The target is a bacterial YdhG-like domain-containing protein.

Target sequence: MRAAIRSVVPPEATETISYGMPAFKHKGVLVWFAAFSDHCSLFPTASVIQAFKNELKGFHTSKGTIHFPTDKPLPTALVKKLVKARVAQHESKKQP

Starting minibinder: QSLAERRVARQVREFIAVAAQIDPEGGRAFERIRRASSSPLEAARRILEEARRTHPDMALVFARQLRKVATVVEHGDGTYSLRLN

Predicted structure:
């Protein structure tokens, strides 16, 4: 998952820890991700999840979160689509 | 406020800030709870219980961070008990 995210974020984006979670940052946090004992989560934001709700119908989601078993990772192509949309959304907004 | 209370208050504020970036509606709900609470510990407990229902994976992260600064006991019914260290 990390490599897929890095492949679609700006080359200047950095990996950081935000509120105890690994995150990719470029003029603000683009995406968070977390590992738990039996599952992982991606946090691409609620607006991104809503935009892709039809493609996410077969997956376990909550508000702003995609939840998946550690042994059944999200498809790499899906991760790339979600993160590309987040990057595009983020770059269309004014930065602080 | 004691040092322990200030640390809990910081964790609550930081959680709400991250939550608002991930889901603005959720962040507003948690902020309403914080403002309505009489102490940082009450705010933390109430927000954690609400997040358990609405943003369960974020709640797990919040509990992890709170345990760095407080005692957090999860009960089997989705409620929590928190106490300053």
């Amino acid at each position: 998952m990390r490599a897929a995210i890095r492949s679609v974020v700006p080359p200047e984006a950095t990996e950081t820890i935000s509120y105890g979670m690994p995150a990719f940052k470029h003029k603000g946090v683009l995406v968070w991700f977390a590992a738990f004992s039996d599952h992982c989560s991606l946090f691409p934001t609620a607006s991104v999840i809503q935009a892709f709700k039809n493609e996410l119908k077969g997956f376990h989601t909550s508000k702003g979160t995609i939840h998946f078993p550690t042994d059944k990772p999200l498809p790499t192509a899906l991760v790339k689509k979600l993160v590309k949309a987040r990057v595009a959304q983020h770059e269309s907004k004014k930065q602080p | 406020q004691s040092l322990a209370e200030r640390r809990v208050a910081r964790q609550v504020r930081e959680f709400i800030a991250v939550a608002a970036q991930i889901d603005p509606e959720g962040g507003r709900a948690f902020e309403r709870i914080r403002r309505a609470s009489s102490s940082p510990l009450e705010a933390a407990r109430r927000i954690l219980e609400e997040a358990r229902r609405t943003h369960p994976d974020m709640a797990l992260v919040f509990a992890r961070q709170l345990r760095k600064v407080a005692t957090v006991v999860e009960h089997g019914d989705g409620t929590y008990s928190l106490r300053l260290n």

Every structure and every statement about binding here comes from computational prediction, with nothing measured.

The first variant carried E14Y, in the binder's first helix, where the glutamate lay against Y19 in a loop of the target. The change was expected to reduce affinity. The tyrosine still met Y19, but the binder's Q11 lost its hydrogen bonds to that residue and its R64 lost one to the target's A35 backbone. The bulkier ring may have unsettled the fit, and the starting design remained the parent sequence.

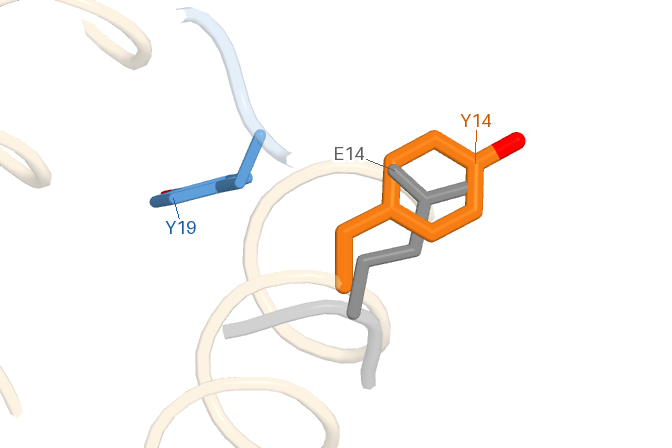
E14Y beside the target's Y19, with the old side chain in gray, the new one in orange and target residues in blue. In every panel, a dashed line is a polar contact in that particular model; the discussion ignores those that don't recur across predictions.

V61A shortened a valine in the binder's fourth helix that touched the target's Y19, M21 and F36. This variant came out behind in the prediction. Alanine kept Y19 and M21 but no longer reached F36, and the binder's Q11 again lost its hydrogen bonds. A methyl group probably filled this hydrophobic space too poorly.

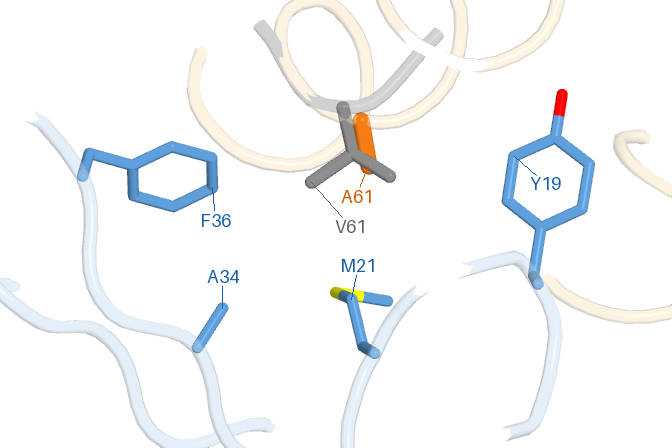
V61A with the target's Y19, M21, A34 and F36.

D57S altered the same helix. The aspartate hydrogen-bonded to H39, S41 and H67 on the target's strands and also rested against F36, F43 and T65. Predicted affinity was about the same, and the aspartate was retained. Serine preserved the hydrogen bonds with less surrounding contact, which suggested that the site did not require a negative charge.

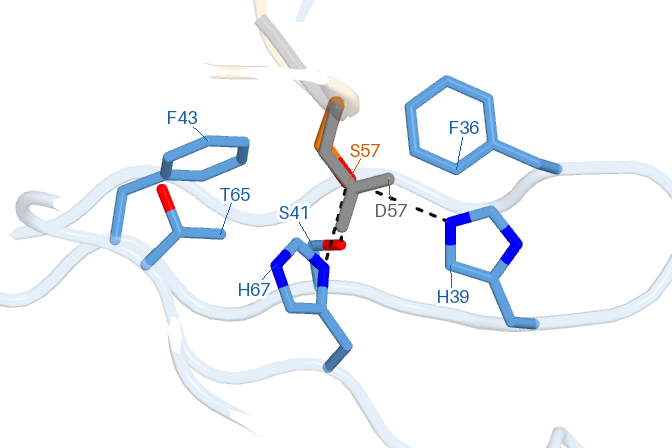
D57S among the target's F36, H39, S41, F43, T65 and H67.

Back in the first helix, V18K replaced a valine lying against the target's Y19 and W32. The variant was expected to be a weaker binder, and it could not be placed reliably on the target. A charged amine was probably a poor match for a spot bordered by aromatic rings.

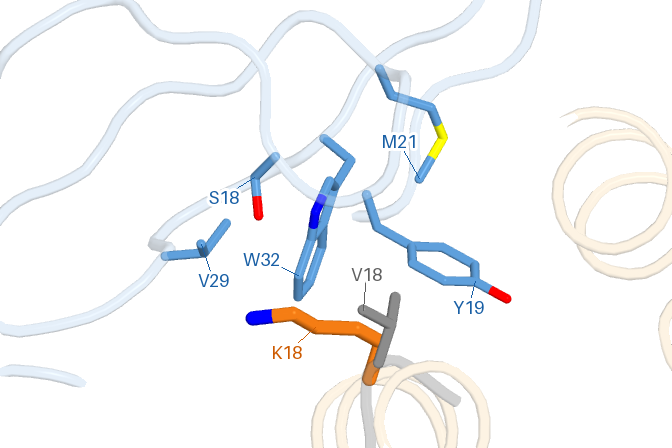
V18K with the target's S18, Y19, M21, V29 and W32.

Next came Q21S+T54Y. The binder's Q21 touched the target's W32, while T54, in the third helix, only grazed the target's S62 and K63. The pair came out behind in the prediction. Serine still met W32, tyrosine stayed at the margin, and the binder's D23 and E25 formed new salt bridges with K63. These contacts did not explain the loss, and neither change could be blamed separately.

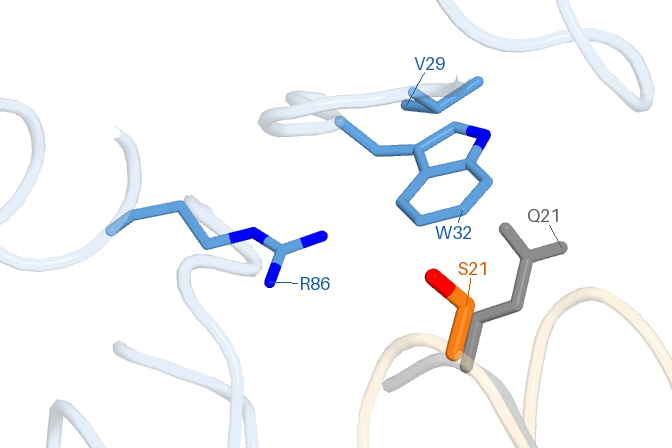
Q21S, one change of the pair, near the target's V29, W32 and R86.

T54S made a smaller change to that same marginal threonine. It left predicted affinity essentially unchanged and was not carried forward. Serine merely brushed the target's K63, so the threonine's methyl group seemed to contribute little.

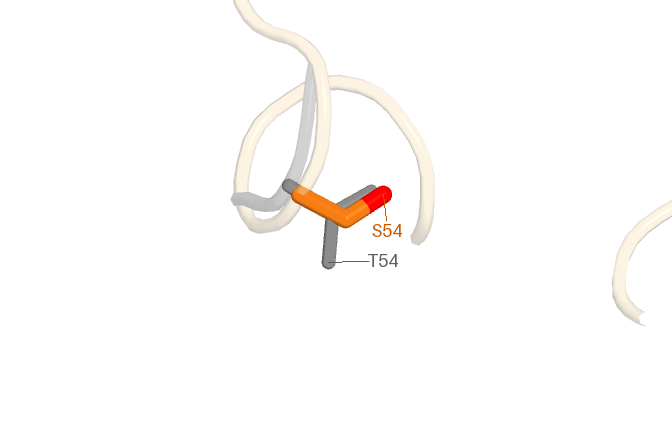
T54S, with no target residue close enough to be drawn.

D23E+R64I changed a loop aspartate touching the target's A46, along with a fourth-helix arginine that lay against F36 and hydrogen-bonded to the A35 backbone. Together they were expected to reduce affinity, and the model gave no dependable arrangement of the complex. An isoleucine side chain cannot donate a hydrogen bond, which may have mattered, but the longer acid at position 23 could also have contributed.

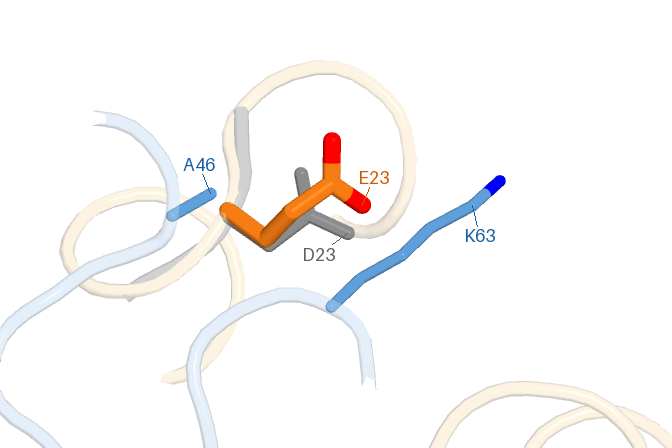
D23E, from D23E+R64I, beside the target's A46 and K63.

D23N+D57F replaced the binder's aspartate beside A46 and the one bonded to the target's H39, S41 and H67. The result was expected to be a much weaker binder, and its position on the target was uncertain. Phenylalanine would have put a large ring with no hydrogen-bonding group against those polar side chains. That was a plausible cause, although D23N was never tried alone.

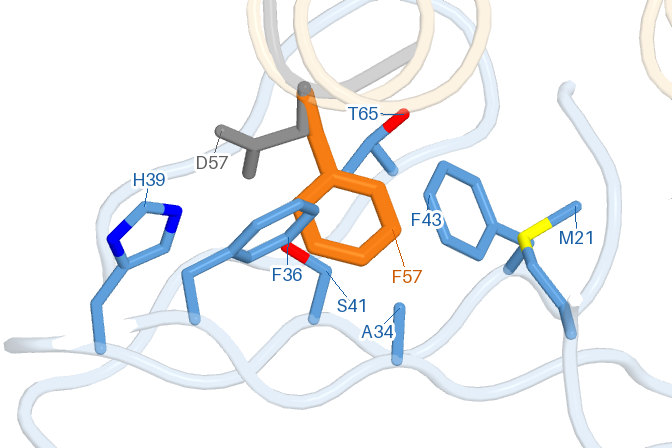
D57F, with the variant laid onto the earlier design's pose, among target residues including F36, H39, S41, F43 and T65.

D57Q changed only the aspartate facing the target's H39, S41 and H67. It came out far ahead in the prediction and became the new parent sequence. Glutamine hydrogen-bonded to H39 and S41 and lay against F43, T65 and H67. The binder's P56 gained contact with the target's S62, while positions 57 and 61 both lost touch with F36. Since serine had also removed the charge without a gain, the glutamine's longer reach and amide group probably suited the site.

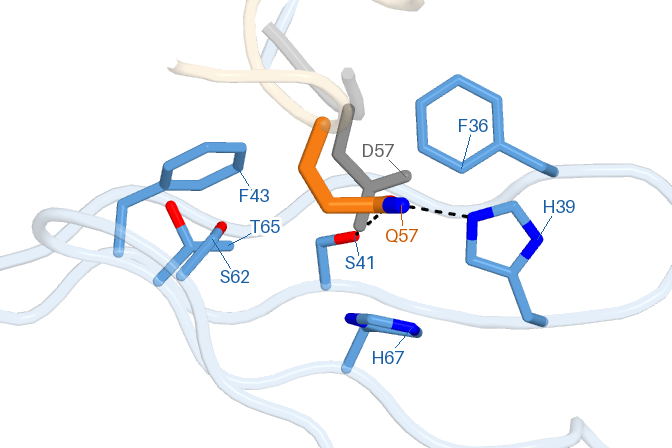
D57Q with the target's F36, H39, S41, F43, S62, T65 and H67.

On this new parent, F62S replaced a fourth-helix phenylalanine that rested on the target's Y19. A drop in affinity was predicted. Serine hardly reached Y19, and the binder's Q11 lost its hydrogen bonds there. A small polar residue may have given too little support to the binder surface around that tyrosine.

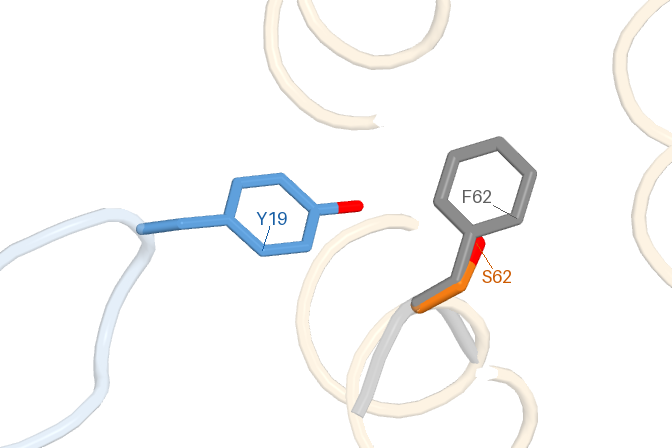
F62S beside the target's Y19.

F62I exchanged the same phenylalanine, next to Y19, for a branched aliphatic residue. This variant was expected to be a stronger binder and took over as the parent sequence. Isoleucine also made only glancing contact with Y19, so direct contact did not explain the gain. Taken with the serine result, it suggested that hydrophobic bulk mattered here, perhaps for the binder's own packing, and that a ring was unnecessary.

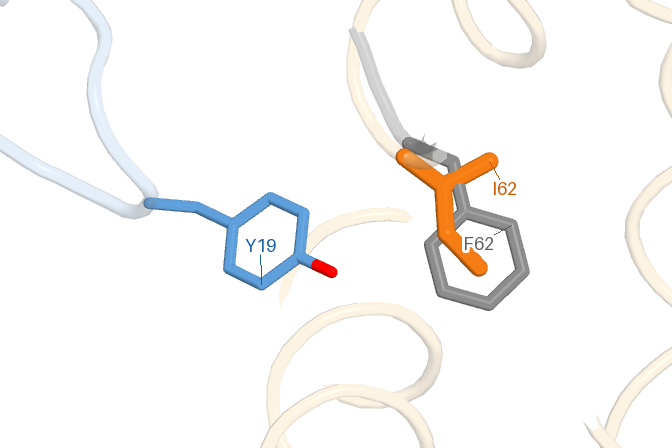
F62I beside the target's Y19.

V61D put an acid in place of the valine that now touched the target's Y19 and M21. The change was expected to reduce affinity sharply, and no trustworthy binding geometry emerged. Burying a carboxylate among hydrophobic side chains is costly, and like the alanine result, this pointed to a need for nonpolar filling.

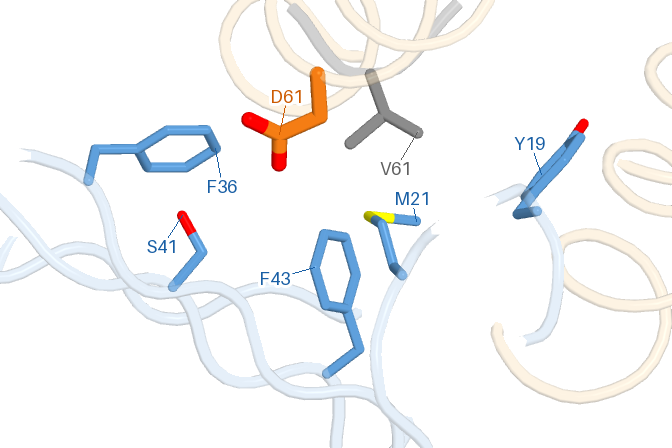
V61D with the target's Y19, M21, F36, S41 and F43.

I22K+V61F changed that valine again, together with an isoleucine in the first helix. The binder's I22 sat against the target's W32, F43 and G64 and shared a backbone-to-backbone hydrogen bond with A46. The variant came out far behind in the prediction, without a settled position on the target. Lysine may have brought charge into an aromatic patch, phenylalanine may have overfilled the valine's space, or both.

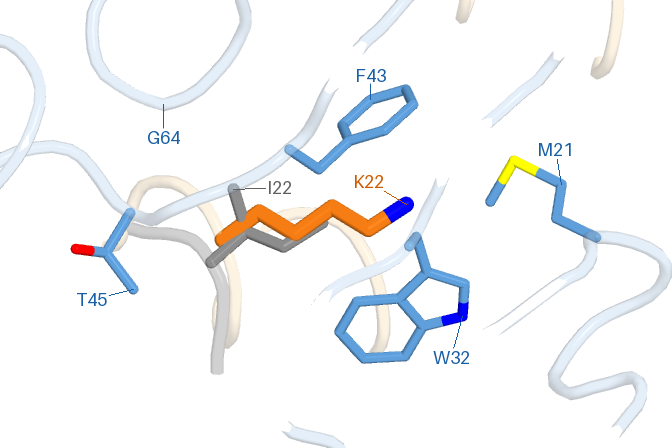
I22K, from I22K+V61F, with the target's M21, W32, F43, T45 and G64.

In F15V+Q57E, the changes fell on a first-helix phenylalanine touching the target's Y19 and on the glutamine bonded to H39 and S41. A much weaker binder was predicted. Both new residues kept their predecessors' partners, though the binder's Q11 lost its hydrogen bonds to Y19. Less bulk at position 15 or the return of charge at 57 could have been responsible, and the pair did not distinguish between them.

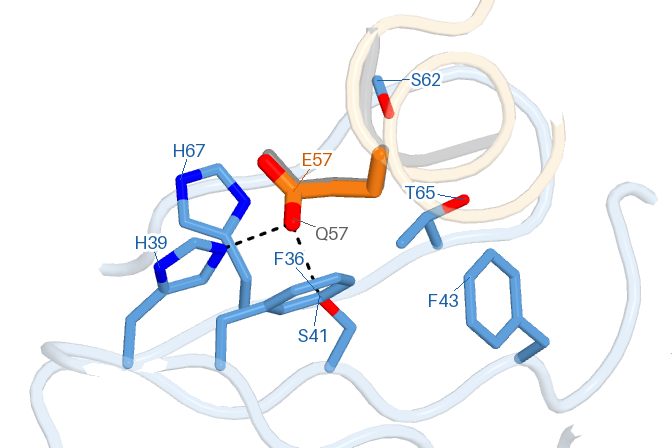
Q57E, from F15V+Q57E, among the target's F36, H39, S41, F43, S62, T65 and H67.

A17P+Q21V made two changes in the first helix, where A17 had no consistent contact with the target and Q21 touched W32. The combination was expected to enhance affinity, and both changes entered the parent sequence. Proline made no lasting contact either, and valine stayed against W32. The binder's V61 gained the target's F43 and its I62 settled against Y19, although Q11 kept only its backbone hydrogen bond. Valine may have suited the tryptophan's nonpolar face, or proline, which usually disturbs a helix, may have adjusted its shape. Neither was tried alone.

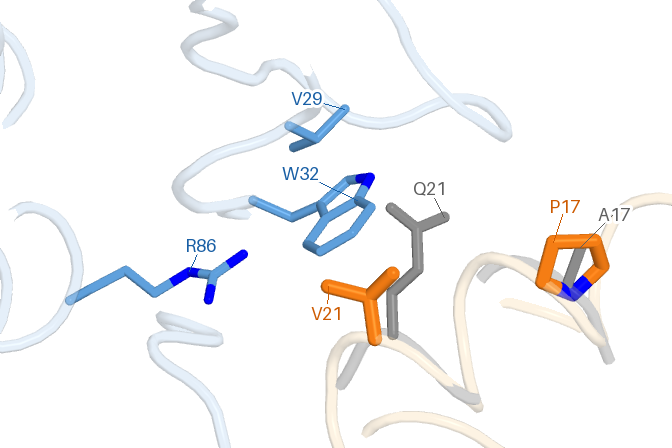
A17P+Q21V with the target's V29, W32 and R86.

F15W enlarged the binder's ring that lay against the target's Y19. It was expected to reduce affinity greatly. Tryptophan still touched Y19, but the contacts just gained by V61 and I62 disappeared, and Q11 traded its backbone hydrogen bond for another bond to Y19. The larger ring probably disturbed the close fit of the neighboring residues.

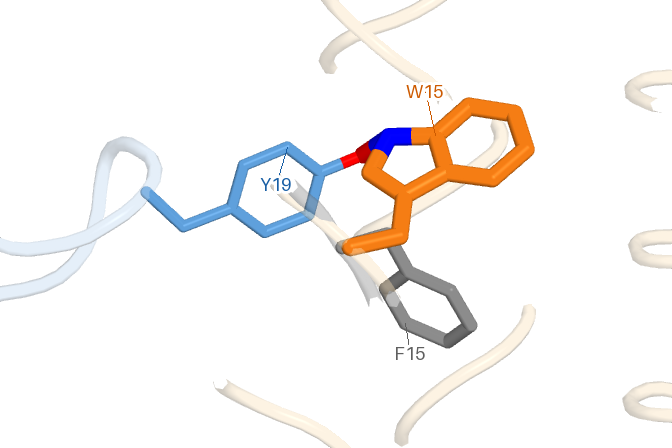
F15W beside the target's Y19.

T54W returned to the binder's threonine that only skimmed the target's K63. In the prediction it came out far behind. Tryptophan remained peripheral, and the salt bridges from the binder's D23 and E25 to K63 reappeared. The tyrosine variant had shown the same pattern, so a large ring here may have distorted the binder locally, though the contacts did not reveal the cause.

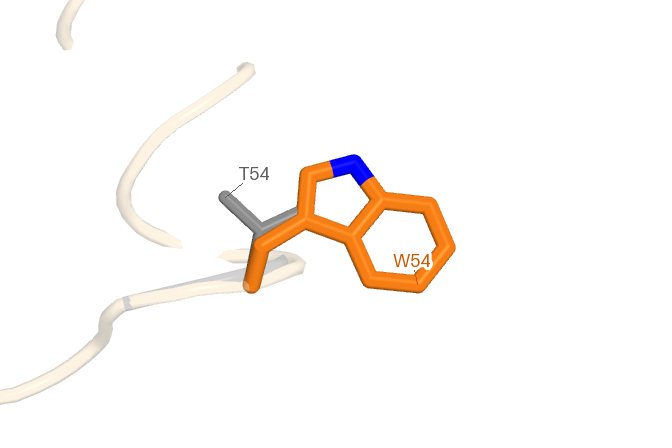
T54W, with no target residue near enough to appear.

T54I+Q57R combined a change to that threonine near K63 with one to the glutamine bonded to the target's H39 and S41. The variant was expected to be a far weaker binder, and the model could not position it with confidence. Arginine may have been too long and too charged for the glutamine's site, but its effect could not be separated from the isoleucine's.

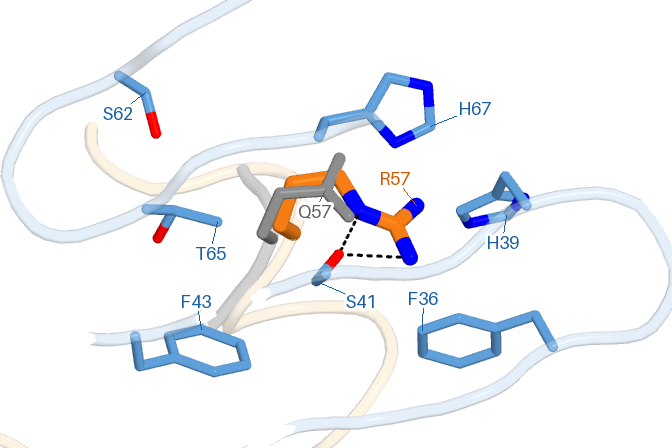
Q57R, from T54I+Q57R, among the target's F36, H39, S41, F43, S62, T65 and H67.

M58I replaced a fourth-helix methionine resting against the target's F43. This one came out behind in the prediction. Isoleucine kept that contact and the binder's Q11 regained a hydrogen bond to Y19, so the contacts offered no clear explanation. The flexible, unbranched methionine may simply have fitted better.

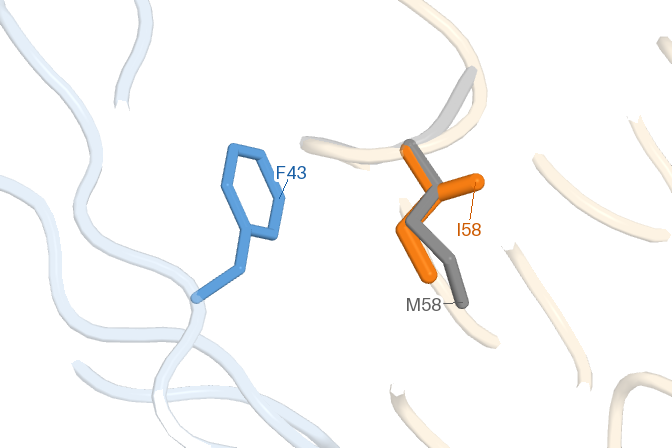
M58I beside the target's F43.

The best design overall therefore carried A17P+Q21V+D57Q+F62I. It was expected to be a far stronger binder than the starting design, and its interface was predicted with confidence.

Final minibinder: QSLAERRVARQVREFIPVAAVIDPEGGRAFERIRRASSSPLEAARRILEEARRTHPQMALVIARQLRKVATVVEHGDGTYSLRLN

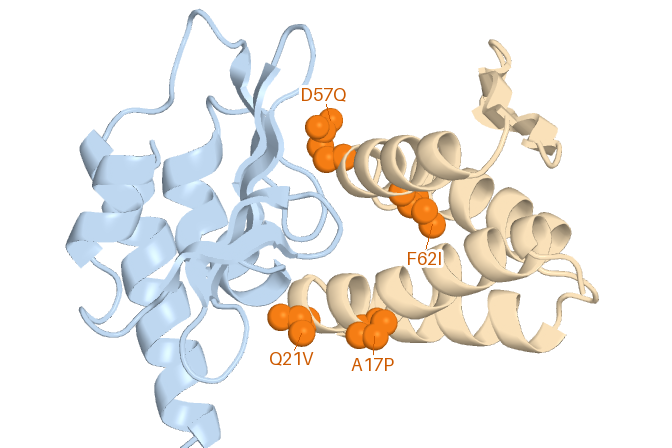
The final complex, with the target in pale blue, the binder in pale orange and the side chains that differ from the start as orange spheres.

The predictions favored a binder whose first and fourth helices covered the target's Y19, M21, W32 and F43 with hydrophobic side chains of well-matched size. Around Y19, that meant phenylalanine rather than tryptophan at binder position 15, valine at 61 and isoleucine at 62, with Q11 supplying a backbone hydrogen bond and E14 preferred to tyrosine. V18, V21 and I22 covered W32, with V21 favored only in combination with P17, and methionine at 58 suited F43.

At the polar site formed by the target's H39, S41 and H67, the predictions favored glutamine at position 57, the source of the clearest gain. The best design also kept its hydrogen bonds to the target's backbone, from I22 to A46 and from R64 to A35, with L60 and R64 against F36.

The predictions disfavored charge at binder positions 18 and 61, very small residues at 61 and 62, and large rings at 54, where threonine or serine sufficed. Phenylalanine, glutamate and arginine at 57 also fared badly, although each was tried only alongside another change. New salt bridges to the target's K63 appeared only in variants expected to be weaker binders, so they were no sign of a better fit.